A helical minibinder against a Chitinophagaceae DUF1573 protein

The target is a DUF1573 domain-containing protein from Chitinophagaceae. The site is made mostly of loops, with exposed prolines and aliphatic side chains bordered by charged residues.

Target sequence: MKKLILSLSMLLGALLPAMAQTASSAQSSDPFAGKVKFNQETIDFGTTKLNHPVSVTFVFKNVGNTPLIIENVRPSCGCTTPSYTQEPVLPGKEGKIVATYNAAVLGEASKTVSVKFKGIDQELDLHFTGKVVQ

Starting binder, 70 residues: PSLAERTLIYATYIIYIYIEMEELEELMRRNRHDGRRYRRYRRRMMELVELLAEAQRKFAALAAALAAAA

Modelled complex:
Amino acid sequence: MKKLILSLSMLLGALLPAMAQTASSAQSSDPFAGKVKFNQETIDFGTTKLNHPVSVTFVFKNVGNTPLIIENVRPSCGCTTPSYTQEPVLPGKEGKIVATYNAAVLGEASKTVSVKFKGIDQELDLHFTGKVVQ
Amino acid sequence: PSLAERTLIYATYIIYIYIEMEELEELMRRNRHDGRRYRRYRRRMMELVELLAEAQRKFAALAAALAAAA
């Protein structure tokens, strides 16, 4: 009984600080702080040839204690086709947002995809840049 | 049951929900090409998302009450 109680207390102790911390410290001005963390919010795809599509992948981690659900991903133009993780992203797990740029216009490209998470009113803007050459 | 016992019950329940969610995540991944099984597992997953939110709310309230009683 002693060993079982100590084992359960250690497990509960590890979970409890994370939950209590979230409940106490939720007054951040950043609505994404403590919930979602992206590896990069801006990605340079480099150079691609005209009409050679490029896929840019944004990876995020759920750093909160509730599942993350992407409701929508909105590109800044029709030149970009988004796809994203459809399943709820569980705490400690990663999700993806892929932006496929058609590269139909020569020159410098600077585009935005906006992510709407369930339960977070603000959208999160992701950016990709690069150059289209002949 | 005491305040501490109820808090522990909800903590245990939350852990059990996470375990089932992990199992469902794997089932959904393995069955992403079987539309009927995938949709069934996804429906259960979404149900667990709601149960987790409620359990976490109740756990937080009980934990706060327990801290105030100390």
């Amino acid at each position: 009984m002693k060993k079982l109680i100590l084992s359960l207390s250690m497990l509960l102790g590890a979970l409890l600080p994370a939950m209590a911390q979230t409940a106490s410290s939720a007054q951040s001005s950043d609505p994404f702080a403590g919930k979602v963390k992206f590896n990069q919010e801006t990605i340079d795809f480099g150079t691609t040839k005209l009409n050679h599509p490029v896929s840019v992948t944004f990876v995020f981690k759920n750093v909160g204690n509730t599942p993350l659900i992407i409701e929508n991903v909105r590109p800044s133009c029709g030149c970009t086709t988004p796809s994203y993780t459809q399943e709820p992203v569980l705490p400690g797990k990663e999700g993806k947002i892929v932006a496929t740029y058609n590269a139909a216009v020569l020159g410098e490209a600077s585009k935005t995809v906006s992510v709407k998470f369930k339960g977070i009113d603000q959208e999160l803007d992701l950016h990709f840049t690069g150059k289209v050459v002949q | 049951p005491s305040l501490a016992e109820r808090t522990l019950i909800y903590a245990t329940y939350i852990i059990y929900i996470y375990i089932e969610m992990e199992e469902l995540e794997e089932l959904m991944r393995r069955n992403r090409h079987d539309g009927r099984r995938y949709r069934r597992y996804r429906r259960r997953m979404m149900e667990l998302v709601e149960l987790l939110a409620e359990a976490q709310r109740k756990f937080a309230a009980l934990a706060a009450a327990l801290a105030a009683a100390a």

All structures and binding effects described here are computed predictions, not experimental measurements. Each mutant is built on, and compared with, the best design so far, called the parent sequence.

The first mutant is Tyr38Lys/Met46Trp, both in the binder's second helix. Tyr38 lies against target Glu87 and hydrogen-bonds to it, while Met46 rests on target Ile69 and Pro88. The pair is predicted to weaken affinity. No reliable pose emerges, but lysine may be a poor substitute for the ring's packing, or tryptophan too bulky.

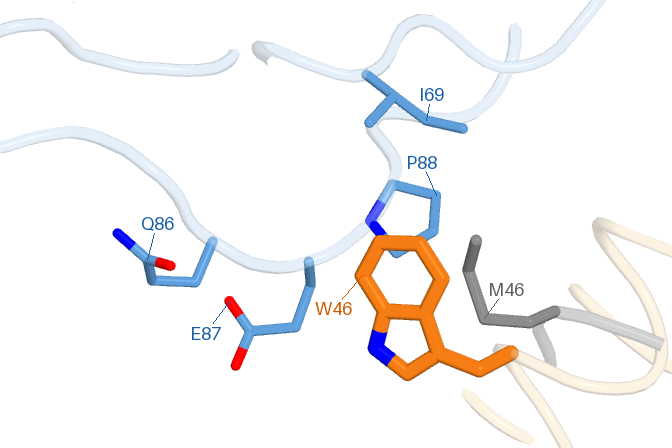
Met46Trp, with the old side chain in gray, the new one in orange, and target Ile69, Gln86, Glu87 and Pro88 in blue. Here and below, any dashes link polar atoms that lie close in one sampled model; the text counts only contacts that most of the models share.

Glu22Asp/Ala53Glu shortens a first-helix glutamate that pairs with target Lys93 and replaces a second-helix alanine that has no stable contact. Predicted binding resembles that of the parent sequence, which is retained. Asp22 keeps the salt bridge and Glu53 forms one with target Lys118, but binder Met45 leaves target Leu90. The gain and loss may cancel.

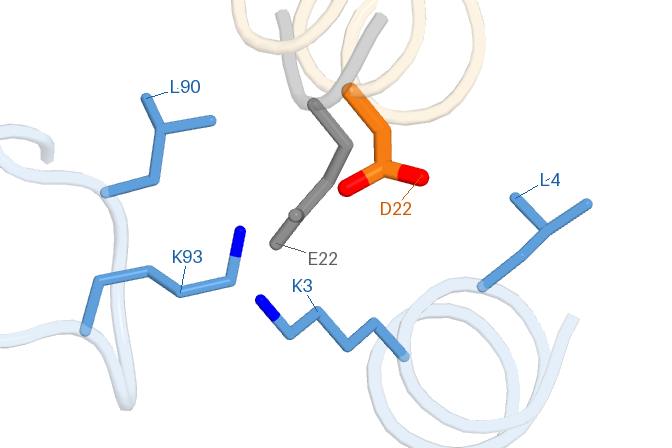
Glu22Asp with target Lys3, Leu4, Leu90 and Lys93.

In Leu8His/Val49Trp, the first-helix leucine has no lasting partner, whereas the second-helix valine sits on target Pro67 and Pro88. This binder underperforms the parent sequence in the prediction and cannot be placed with confidence. I suspect an indole is too large for the space against the prolines, though His8 could contribute.

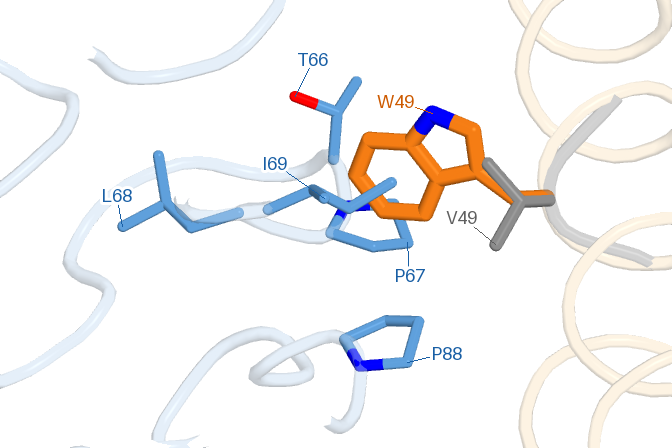
Val49Trp laid onto the parent pose, near target Pro67, Ile69 and Pro88.

Leu8Lys/Val49Gly changes the same positions, now removing the side chain that meets the target prolines. The computed effect is reduced affinity, again without a dependable pose. Glycine would give up packing and could loosen the helix, but losing Leu8 might also disturb the binder's own fold.

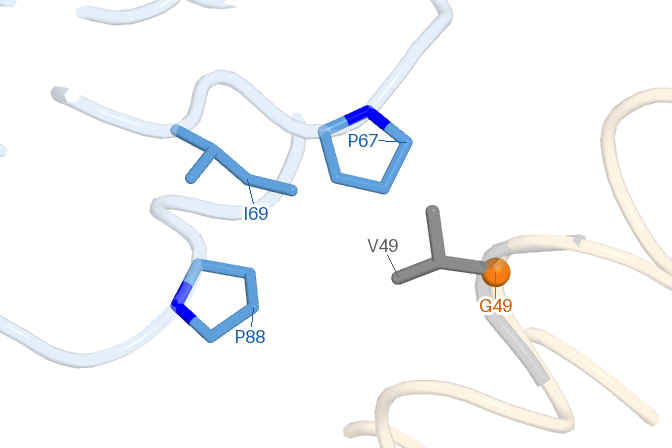
Val49Gly laid onto the parent pose, with target Pro67, Ile69 and Pro88.

Leu8Arg/Glu50Tyr replaces that leucine along with a second-helix glutamate that forms a salt bridge to target Lys118. With these in place, the binder is expected to bind worse. Its placement is uncertain. Tyrosine cannot supply the negative charge, although replacing Leu8 remains a possible cause here too.

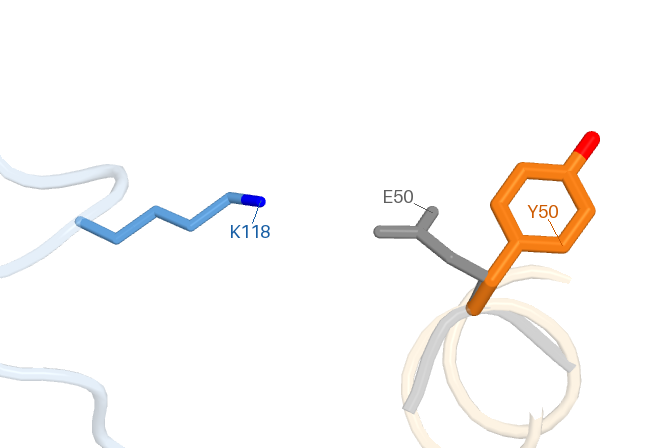
Glu50Tyr laid onto the parent pose, beside target Lys118.

Ala11Gly/Glu50Ala removes the same acidic partner of target Lys118 and changes a first-helix alanine with no persistent contact. Predicted affinity falls, and no convincing complex forms. Both mutants lacking Glu50 point toward a useful salt bridge, but neither isolates it, and glycine may carry its own cost in a helix.

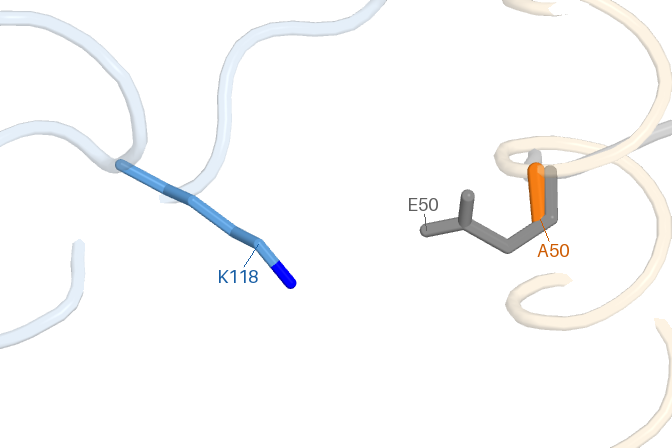
Glu50Ala beside target Lys118.

Val49Ile/Ala53Glu adds a carbon to the valine lying on target Pro67 and Pro88, and revisits the unengaged alanine one turn along. Modelled binding surpasses that of the parent sequence, so both mutations are carried forward. Ile49 contacts target Pro67, and Glu53 just grazes target Thr66. Elsewhere, binder Met28, Arg32 and Leu52 pick up target Pro88, Glu87 and Thr66, respectively. Binder Tyr18 leaves target Pro91, and binder Glu25 and Tyr38 lose their salt bridge and hydrogen bond, respectively. A modestly larger side chain may seat the helices better. Since Ala53Glu appeared earlier in a neutral pair, it is tempting to credit Ile49, but neither is tested alone.

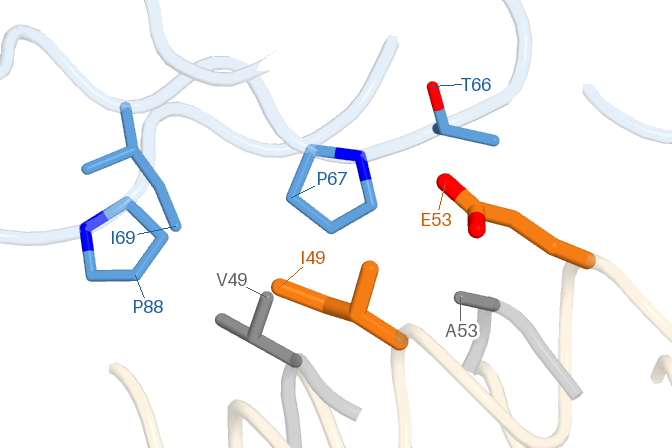
Val49Ile/Ala53Glu with target Thr66, Pro67, Ile69 and Pro88.

Ile14Val/Arg32Lys alters a first-helix residue touching target Leu15 and the loop arginine now salt-bridged to target Glu87. In the calculation, this binder does worse than its parent. The pose shifts, Val14 has no steady partner, and Lys32 scarcely reaches Glu87. Binder Glu25 regains target Lys93, while binder Tyr18 comes off target Leu11. Lysine keeps the charge but may lack the reach and hydrogen-bonding geometry of arginine; the smaller valine could matter as well.

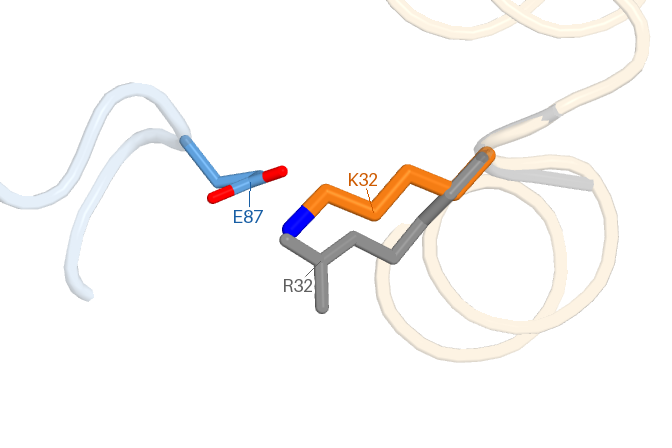
Arg32Lys and target Glu87, with the parent binder laid onto the mutant's pose.

Next is Ile15Ser/Leu52Phe. Ile15, in the first helix, touches target Leu11, and Leu52, in the second, touches target Thr66. The pair is predicted to enhance affinity greatly and joins the parent sequence. Ser15 makes no stable contact, while Phe52 lies against target Pro67. Binder Tyr18 trades its hydrogen bond to the backbone of target Asn65 for one to that of Pro91, and settles against target Leu90 and Pro91. Binder Met21 leaves target Pro67, and binder Glu25 leaves target Leu90. Aromatic rings pack well on proline, so Phe52 and the reseated Tyr18 offer a plausible explanation, though the serine may help permit the rearrangement.

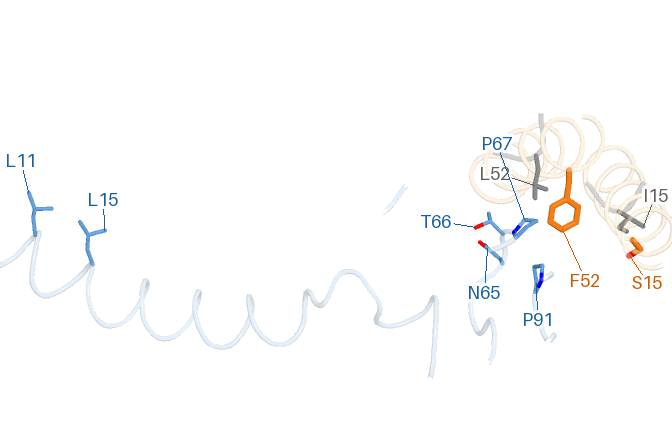
Ile15Ser/Leu52Phe with target Leu11, Leu15, Asn65, Thr66, Pro67 and Pro91.

Phe52Val/Glu53Asp shortens neighbours that, in this parent, rest on target Pro67 and Thr66, respectively. The resulting binder is expected to bind far worse, and it has no trustworthy pose. The shorter side chains probably fall short of the target loop, and both are also less favorable in a helix.

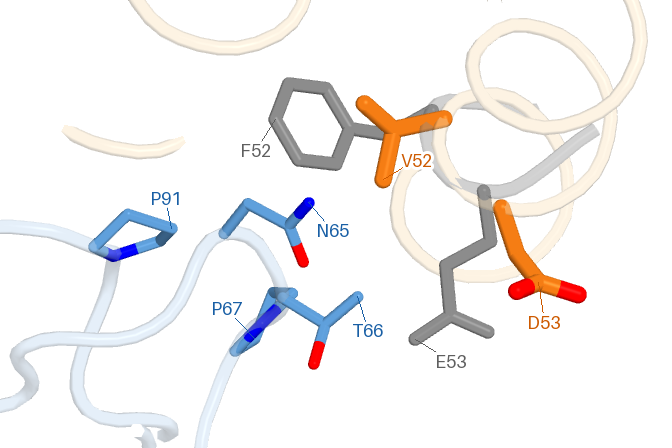
Phe52Val/Glu53Asp laid onto the parent pose, with target Asn65, Thr66, Pro67 and Pro91.

Glu22Met/Arg42Thr replaces the salt-bridge partner of target Lys93 and a second-helix arginine that hydrogen-bonds to the backbone of target Gln86. Computed affinity drops sharply. Met22 lies against target Leu90 and Lys93, and binder Ile19 gains target Leu11, but Thr42 finds no lasting partner. The added nonpolar contact apparently cannot repay the lost polar interactions.

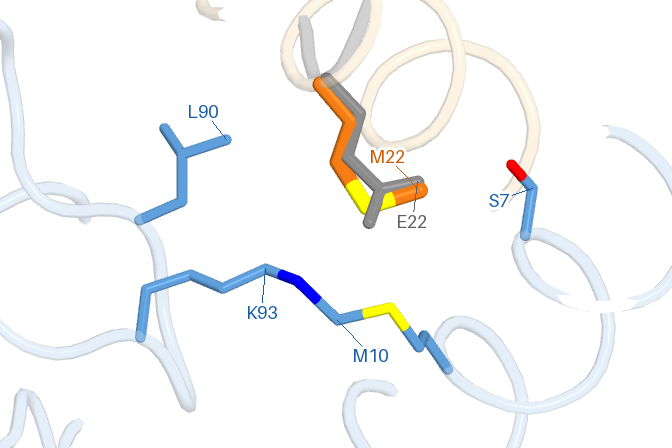
Glu22Met with target Ser7, Met10, Leu90 and Lys93, the parent binder laid onto the mutant's pose.

Tyr38Asn/Met45Leu changes two second-helix residues: the tyrosine, which in this parent again hydrogen-bonds to target Glu87, and a methionine on target Pro88. Predicted binding trails far behind that of the parent sequence. The binder adopts a different pose in which neither new residue engages. Asparagine may be too short, and branched leucine may fit the proline less well than flexible methionine.

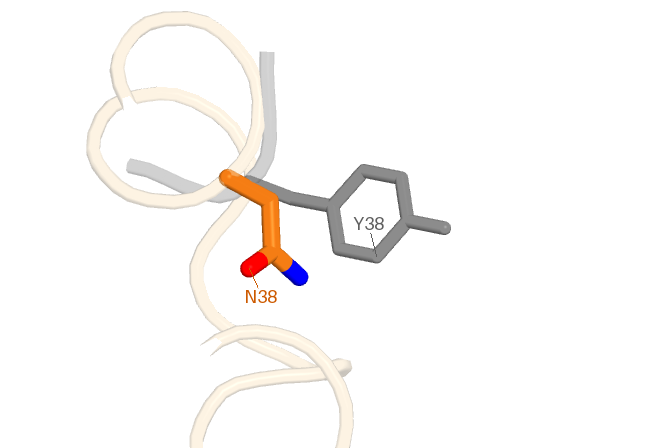
Tyr38Asn, with the parent binder laid onto the mutant's pose.

Met21Tyr/Arg32Lys puts a ring where first-helix Met21 meets target Leu90, and again swaps the arginine paired with target Glu87. This binder is predicted to perform far below the parent sequence. It docks differently, with Tyr21 on target Lys2 and Ile5 and Lys32 unengaged. The ring may not fit beside Leu90, though Arg32Lys has already appeared in a weaker mutant.

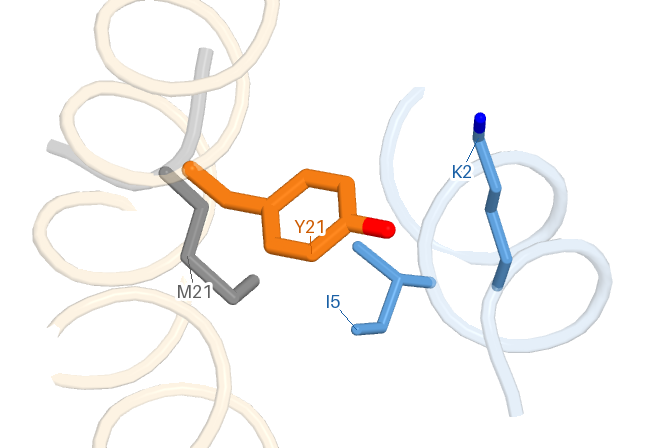
Met21Tyr with target Lys2 and Ile5, the parent binder laid onto the mutant's pose.

Tyr38Arg/Phe52His replaces the rings lying on target Glu87 and Pro67, respectively. The modelled effect is lower affinity. The pose changes, and neither new side chain holds a contact. As with the earlier lysine, a positive charge at position 38 does not seem sufficient, and histidine offers a smaller, more polar face than phenylalanine.

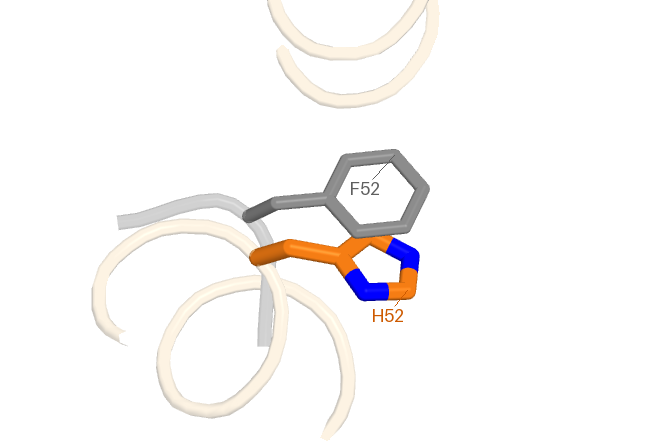
Phe52His, with the parent binder laid onto the mutant's pose.

Met21Trp/Arg32Lys puts a still larger ring in place of the methionine on target Leu90, with the same swap opposite target Glu87. With these mutations, the binder is expected to bind far worse. It sits in another pose, with neither residue steadily touching the target. Both aromatic substitutions suggest limited room at position 21, but their shared Lys32 prevents a clean assignment.

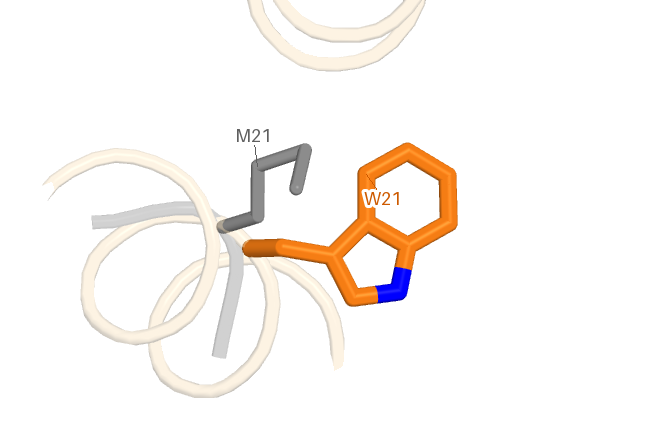
Met21Trp, with the parent binder laid onto the mutant's pose.

Met21Leu/Glu22Asp makes conservative changes to the partners of target Leu90 and Lys93. The pair weakens predicted affinity. Leu21 still touches Leu90, Asp22 keeps the salt bridge, and binder Met45 gains target Leu90. The contacts do not clearly explain the result, though aspartate no longer packs along the lysine as glutamate does, and Glu22Asp was part of a neutral pair earlier.

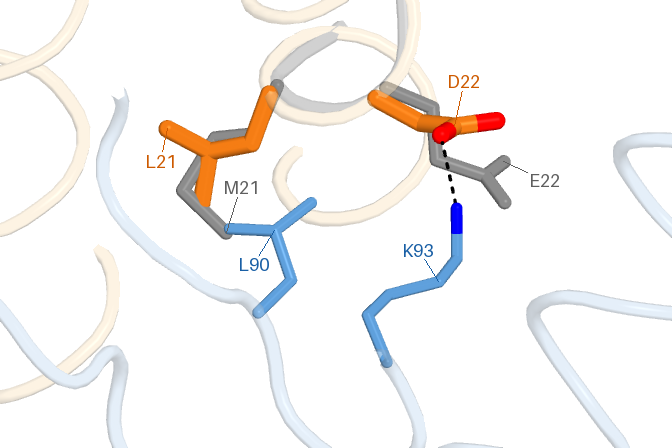
Met21Leu/Glu22Asp with target Leu90 and Lys93, the parent binder laid onto the mutant's pose.

The best design overall is Ile15Ser/Val49Ile/Leu52Phe/Ala53Glu. It has a confidently modelled interface and is predicted to bind far better than the starting binder.

Final sequence: PSLAERTLIYATYISYIYIEMEELEELMRRNRHDGRRYRRYRRRMMELIELFEEAQRKFAALAAALAAAA

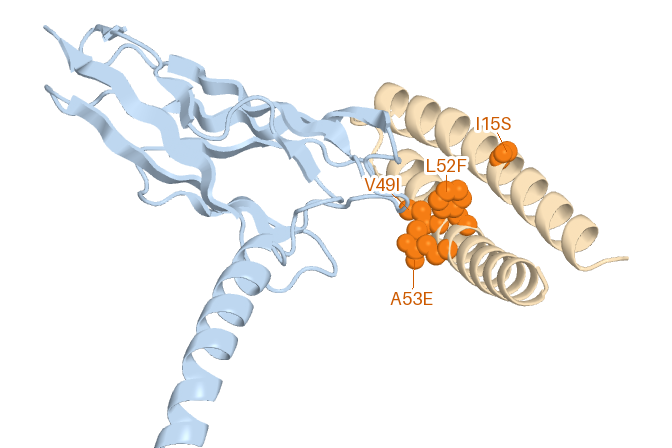
The final complex, with the target in pale blue, the binder in pale orange and the side chains that differ from the start as orange spheres.

Against this target, the predictions favor a closely fitted nonpolar surface over the proline-bearing loops. That means aromatic rings at binder positions 18 and 52, against target Pro91 and Pro67, and a medium-sized aliphatic residue such as isoleucine at 49, against target Pro67 and Pro88. Flexible methionines fill in the rest, with 21 on target Leu90, 28 and 45 on target Pro88, and 46 on target Ile69. A large hydrophobic side chain at binder position 15 appears dispensable.

Around that patch, the predictions favor long side chains with polar ends: binder Glu22 for target Lys93, binder Arg32 and Tyr38 for target Glu87, and binder Glu53 against target Thr66. Binder Arg42 and Gln56 hydrogen-bond to the target backbone at Gln86 and Asn65. Glu50 also seems worth keeping in the binder, although its salt bridge is absent from the final model. The changes to avoid are bulky rings at 21, 46 or 49, glycine within the helices, smaller residues at 52, and replacement of Leu8, Arg32 or Tyr38. Because every mutant carries two mutations, these preferences for single positions remain inferences.